Substitutions in a minibinder against a Bacillus DUF6941 protein

An asparagine midway along a target strand lay at the centre of this site, met by both a strand and a helix of the binder. The target was a DUF6941 family protein from Bacillus, possibly a single domain of it, and the binder was a 66-residue minibinder. All structures and binding outcomes here were predicted, and none was measured.

Target sequence: MPRISSFMYCAIDDEGNNEMTTSINPDYIPGNYTFYSTFSIVDLKADRSYLLRLEFKDPNEEQVFITEDQKLESPVEDKVKKKHVGVLVNFEYKNVPLKQEGLYTTAVYVDNELIGDFTIPVYKGREDNE

Starting binder: SPDTETREYVVEVPSSSSPDGVKRIRVVSVRKGLDDGLVEPRQFFANGPLTLEEFFAAVREARRAQ

Structure prediction before any mutation:
Amino acid sequence: MPRISSFMYCAIDDEGNNEMTTSINPDYIPGNYTFYSTFSIVDLKADRSYLLRLEFKDPNEEQVFITEDQKLESPVEDKVKKKHVGVLVNFEYKNVPLKQEGLYTTAVYVDNELIGDFTIPVYKGREDNE
Amino acid sequence: SPDTETREYVVEVPSSSSPDGVKRIRVVSVRKGLDDGLVEPRQFFANGPLTLEEFFAAVREARRAQ
């Protein structure tokens, strides 16, 4: 069964660089915000395809959005060389409506099975880390 | 979905682990076509091993190529 070996949320600075983040801090709530996650899916069998789906939920566990299934396939070259492969994913949460403060969740599904559930706090304005 | 756009890029990024100082990375970019949604997710896929810096640079180059 494929698994997630790492997951992080990212923001992008004004120069387009990814920065790891521990929170999303919009100037206004409600509003739309863009952010990112980066994760790895490991132990994929090289000779089959999988369906990847992400679901984003608000602090009340109500769906903010869900993606359509995205087919994951290994390159032909890897199918000949390896039995198991991994994939690195950068996911863009573009113009996501954030309607309240609290803990939001990304749920990651492969072939309709939940393989990971990852939290990002959302609080209005920038919070000090002190 | 017929509204999904998939593209493949081969990008060159700096890499200190490569003898030539560069690494060529295959990045698959998937963009969901609009169907009245406000959210337009974009997904970038690559195969490892890569450092985080190499992966982020590859995604940045693939984004520019669109």

The binder's third strand paired with the target's Leu88, Asn90 and Glu92 through backbone hydrogen bonds, while its helix covered the neighbouring sheet around target Thr38. Each mutant was built on and compared with the template, the best design up to that point.

The first mutant had leucine in place of binder Arg60, a helix residue that only grazed target Gly16 and Asn17. In this variant, the predicted hold on the target was about unchanged. Leucine rested against Gly16, apparently trading one marginal contact for another, and the template stayed as it was.

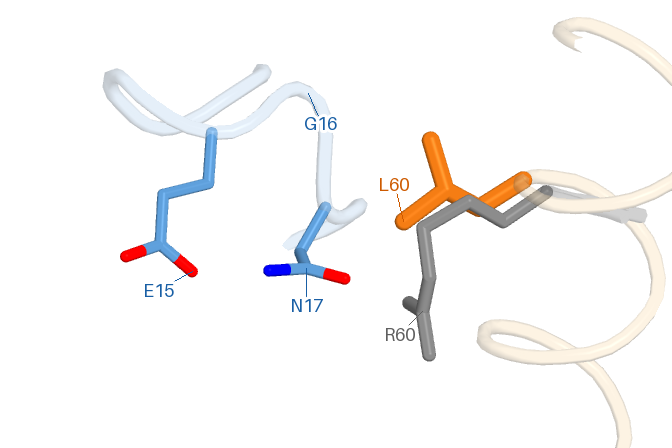
Leucine in place of Arg60 near target Glu15, Gly16 and Asn17, with the old side chain gray, the new one orange and target residues blue. Here and below, any dashes link polar atoms that lie close in one sampled model; the text counts only contacts that most of the models share.

Next came tryptophan in place of binder Gly48, a loop residue that brushed target Leu88. Against the template, it likely lost on binding. The ring found no steady partner, and binder Leu50 and Leu52 came away from target Leu88 and Met8, respectively. Its bulk may have disturbed the loop leading into the helix. It was dropped.

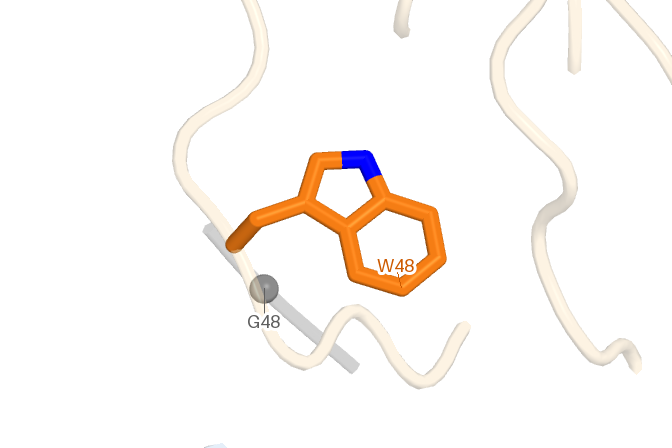
Tryptophan in place of Gly48, with the old binder overlaid on the new pose and no target residue near enough to draw.

On the binder's third strand, isoleucine went in place of Val39, which touched target Phe65 and Val96, and tryptophan in place of Asn47, which hydrogen-bonded to the backbone of target Gly86. With both introduced, the computed verdict was improvement. Ile39 met Phe65 and Pro97, while Trp47 spread over target Leu44, Leu72 through Pro75, Val85 and Val87. Binder Gly48 now bonded to the Gly86 backbone. Covering that largely nonpolar patch plausibly helped, although neither substitution was tested alone. This became the template.

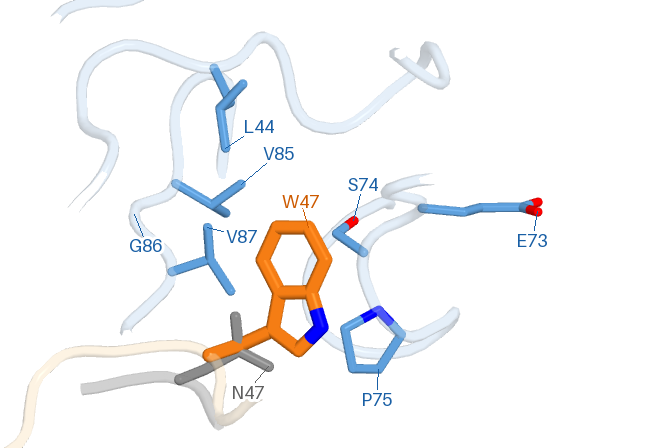
Tryptophan in place of Asn47 among target Leu44, Pro75, Val85 and Val87.

The following mutant put alanine in place of binder Trp47, with its broad contact around target Pro75, and leucine in place of binder Phe56, which lay against target Cys10, Asn18 and Thr38. The design ended up a weaker predicted binder. Ala47 reached only Pro75 and Leu56 only Asn18, so either loss of surface could have been responsible. Neither was kept.

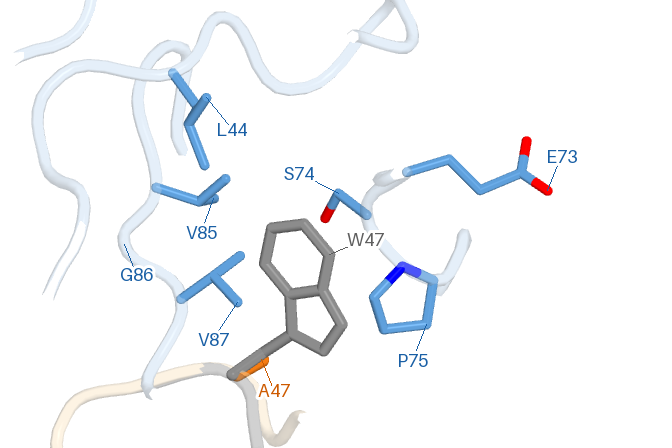
Alanine in place of Trp47 beside target Leu44, Pro75 and Val87.

Leucine in place of binder Phe56 was then paired with methionine in place of binder Val59, a helix residue resting on target Asn90. In this variant, the modelled hold was weaker. Met59 still met Asn90, but Leu56 again gave up Cys10 and Thr38. The repeated loss suggested that position 56 benefited from a ring, without clearing methionine of blame. The template stood.

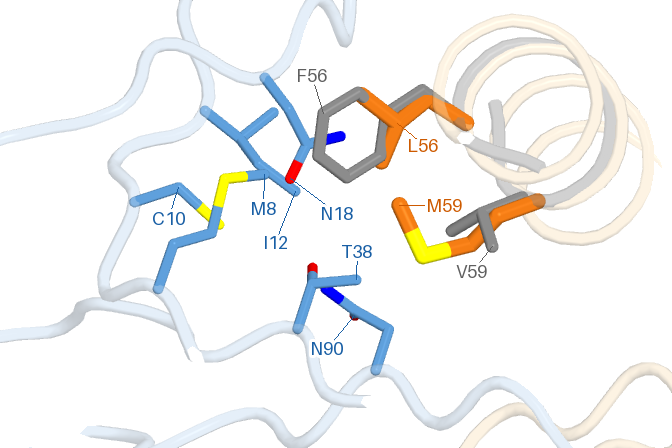
Leucine in place of Phe56 and methionine in place of Val59 near target Cys10, Asn18, Thr38 and Asn90.

Histidine was tried in place of binder Glu40, which formed a salt bridge with target Lys94. Against the template, it likely tied on binding. Histidine made only glancing contact with target Glu92 and Lys94, implying that the bridge contributed little, as is common for charge pairs exposed to water. Glutamate stayed.

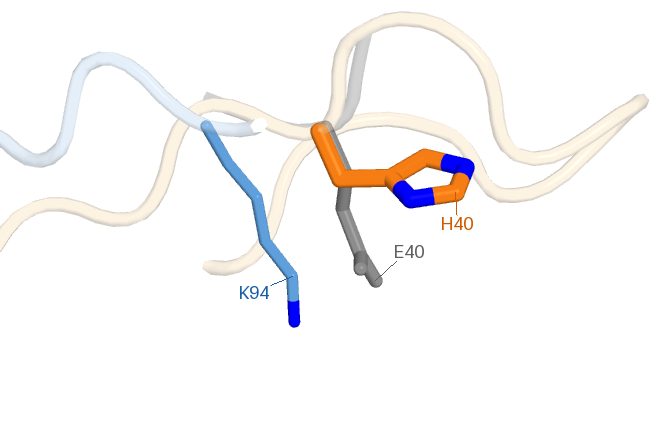
Histidine in place of Glu40 beside target Lys94.

Another mutant combined alanine in place of binder Phe44, whose backbone paired with target Asn90, and tyrosine in place of binder Trp47, on the patch around target Pro75. The computed verdict was impairment. Ala44 kept the backbone bond. Tyr47 hydrogen-bonded to the backbone of target Glu73 but missed Leu44, Leu72 and Val85. Reduced coverage might have mattered, as might alanine's poorer support for a strand. Both were discarded.

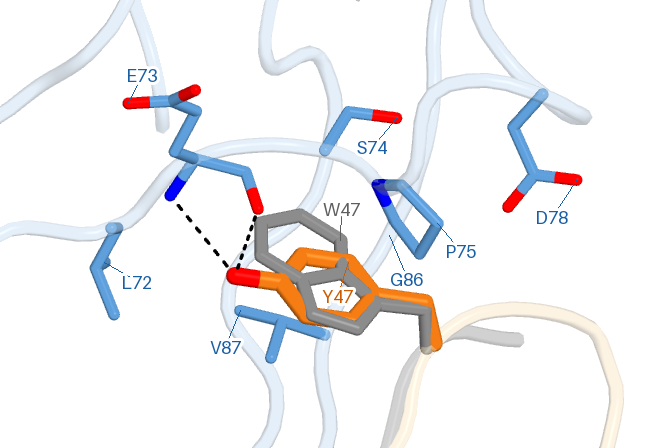
Tyrosine in place of Trp47 near target Leu72, Glu73, Pro75 and Val87.

Isoleucine then went in place of binder Ala46, backbone-paired with target Leu88, and aspartate in place of binder Phe55, which covered target Thr38, Leu88, Val89 and Asn90. The design ended up a far weaker predicted binder. Ile46 preserved the pairing, while Asp55 touched Leu88 and hydrogen-bonded to Asn90 but lost the other contacts. Burying a charge where a ring had been was the likelier cause, though crowding by isoleucine could not be excluded. The template was retained.

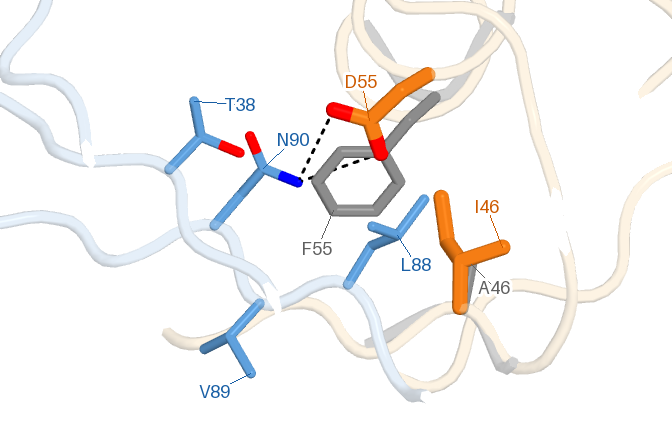
Aspartate in place of Phe55 and isoleucine in place of Ala46 against target Thr38, Leu88, Val89 and Asn90.

On the binder's second strand, glutamate went in place of Lys32, which made a salt bridge with target Glu68. In this variant, the predicted hold was stronger. Despite the nearby like charge, Glu32 lay against Thr67 and Glu68 and hydrogen-bonded to the Glu68 backbone and to Gln70. Binder Leu34 also reached target Phe65, and binder Leu38 and Glu40 gained backbone hydrogen bonds to target Asn95 and Lys94. Closer seating of this end of the binder probably outweighed the lost bridge. This became the template.

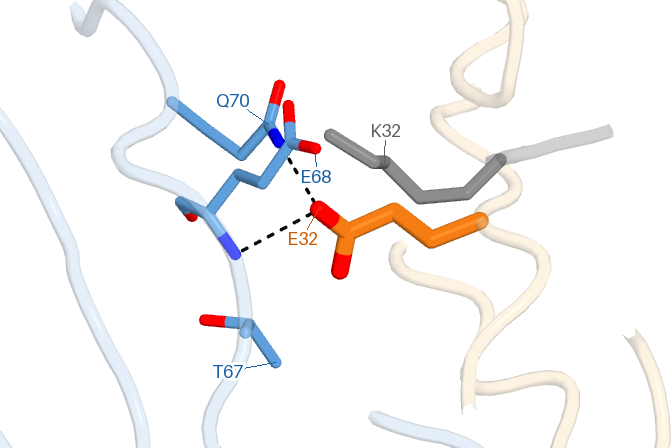
Glutamate in place of Lys32 beside target Thr67, Glu68 and Gln70.

Tyrosine was placed next in the binder's helix, in place of Arg63, which by then formed a salt bridge with target Glu92. Against the template, it likely tied on binding. Tyrosine hydrogen-bonded to the same glutamate, so a neutral donor seemed an adequate stand-in. Arginine remained.

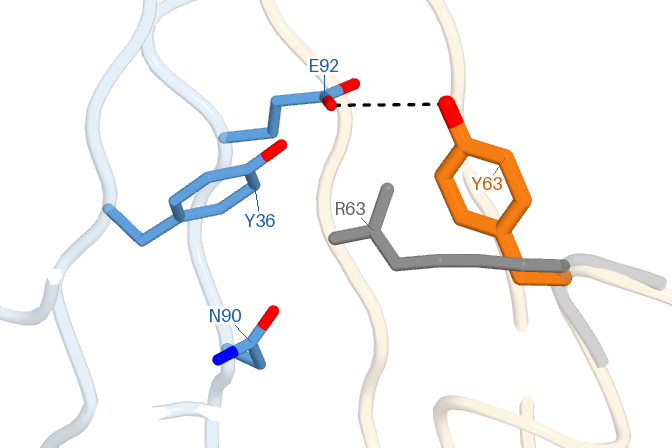
Tyrosine in place of Arg63 near target Tyr36, Asn90 and Glu92.

Valine was tried in place of binder Glu40, which now met target Lys94 through its backbone, its side-chain surface and its charge. The computed verdict was no real change. Valine kept the backbone bond and the packing, again suggesting that the charge was dispensable. It was not carried forward.

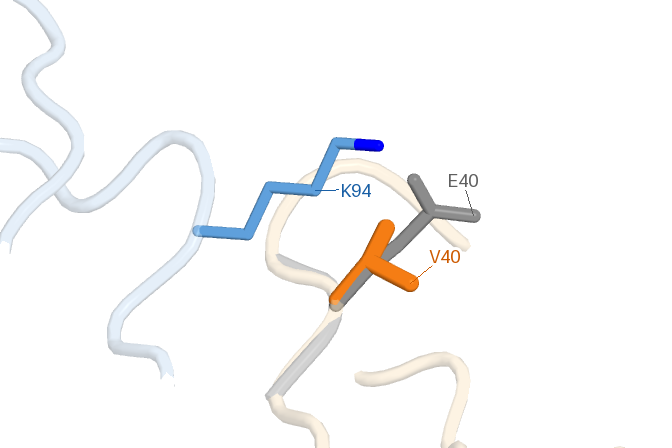
Valine in place of Glu40 beside target Lys94.

Leucine in place of binder Phe44 came with glutamate in place of binder Gly48; the old residues were backbone-paired with target Asn90 and Gly86, respectively. The design was predicted to bind much like the template. Both pairings survived, and Glu48 added packing and another hydrogen bond at Gly86. These positions appeared to tolerate moderate side chains, unless the two effects cancelled. Neither substitution was kept.

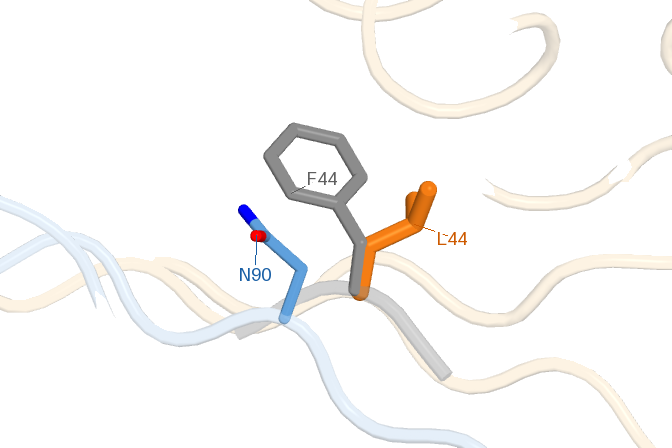
Leucine in place of Phe44 beside target Asn90.

Valine then went in place of binder Pro41, which sat against target Thr67 and Phe91. In this variant, the modelled hold was weaker. Val41 reached target Phe65, Phe91 and Tyr93 but left Thr67, and binder Glu32 lost its bond to the Glu68 backbone. A shift in the neighbouring strand may have offset the new aromatic contacts in this setting. The template stood.

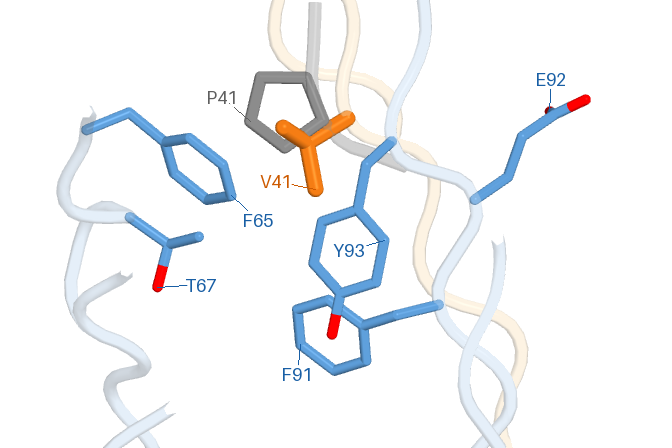
Valine in place of Pro41 among target Phe65, Thr67, Phe91 and Tyr93.

Valine in place of binder Pro41, the partner of target Thr67 and Phe91, was also combined with valine in place of binder Leu38, which made a backbone hydrogen bond to target Asn95. Against the template, the pair likely won on binding. Val38 kept that bond, and Val41 now held Thr67 along with Phe65, Phe91 and Tyr93. Binder Ile39 gained target Val96, and binder Gln43 gained target Gln70. Since Val41 alone had fared worse, Val38 made the difference here, perhaps because its branched side chain favored a strand shape that seated Val41 better. Val38 was never tested without it. The pair became the template.

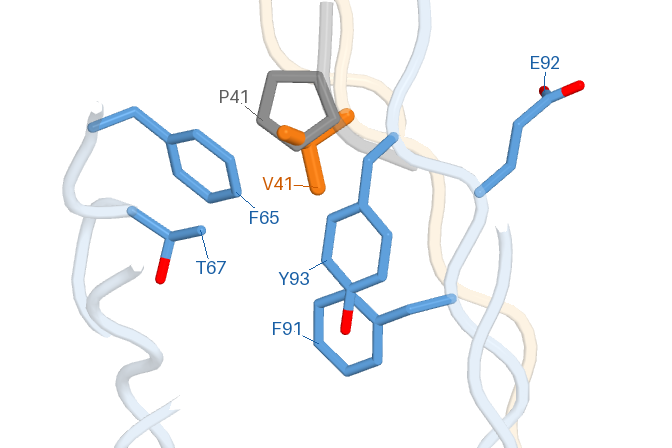
Valine in place of Pro41, in the mutant also carrying Val38, among target Phe65, Thr67, Phe91 and Tyr93.

Isoleucine was tried in place of binder Leu34, which leaned on target Phe65. The computed verdict was essentially no change. Isoleucine kept Phe65 and added Thr67, and the two similarly sized nonpolar side chains seemed interchangeable. Leucine stayed.

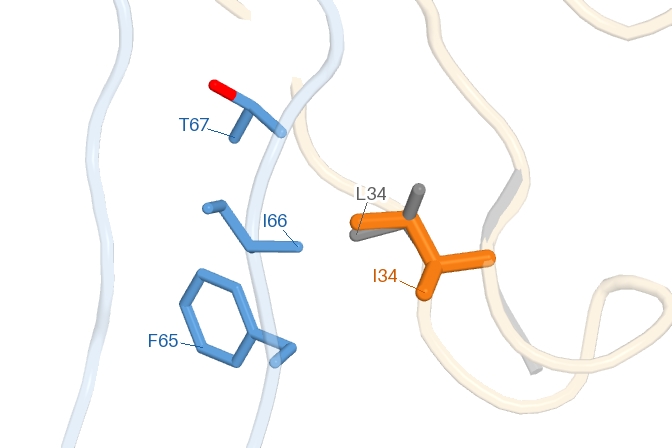
Isoleucine in place of Leu34 near target Phe65, Ile66 and Thr67.

Valine went in place of binder Ile39, which touched target Phe65, Val96 and Pro97, together with phenylalanine in place of binder Trp47, on the patch around target Pro75. The design ended up about level with the template in predicted binding. Val39 retained only Val96, while Phe47 still covered Glu73 through Pro75, Val85 and Val87. A smaller ring apparently sufficed, which cautioned against blaming ring size for the earlier tyrosine result. The template was unchanged.

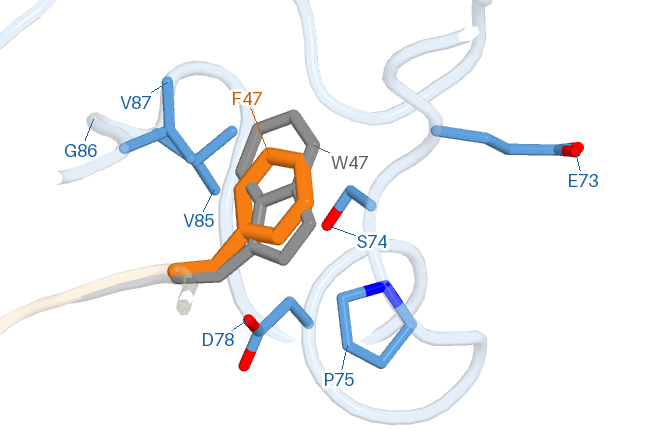
Phenylalanine in place of Trp47 near target Glu73, Pro75, Val85 and Val87.

The best design overall carried Glu32, Val38, Ile39, Val41 and Trp47. Its interface was modelled with confidence, and its predicted binding was far better than that of the starting design.

Final binder: SPDTETREYVVEVPSSSSPDGVKRIRVVSVREGLDDGVIEVRQFFAWGPLTLEEFFAAVREARRAQ

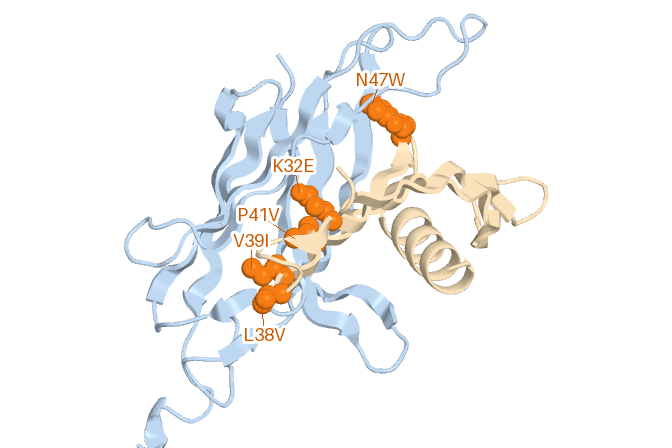
The whole final complex, with the target pale blue, the binder pale orange and side chains that differ from the start as orange spheres.

Taken together, the predictions favored a binder strand whose backbone paired with the target from Gly86 to Asn95, with nonpolar side chains alongside. At one end they favored tryptophan or phenylalanine at binder position 47, over target Pro75 and Val87, next to the unvaried binder Phe45. At the other they favored a branched nonpolar residue at 39 and valine at 41 among the target's aromatic rings, the latter only with valine at 38. Designs keeping the helix phenylalanines at 55 and 56, over target Thr38, fared better, and glutamate beat lysine at 32 despite target Glu68. The salt bridges at 40 and 63 looked optional. The predictions argued against tryptophan at 48 and, on evidence from paired substitutions only, against a charge at 55, a smaller side chain at 56, and alanine at 44 or 47.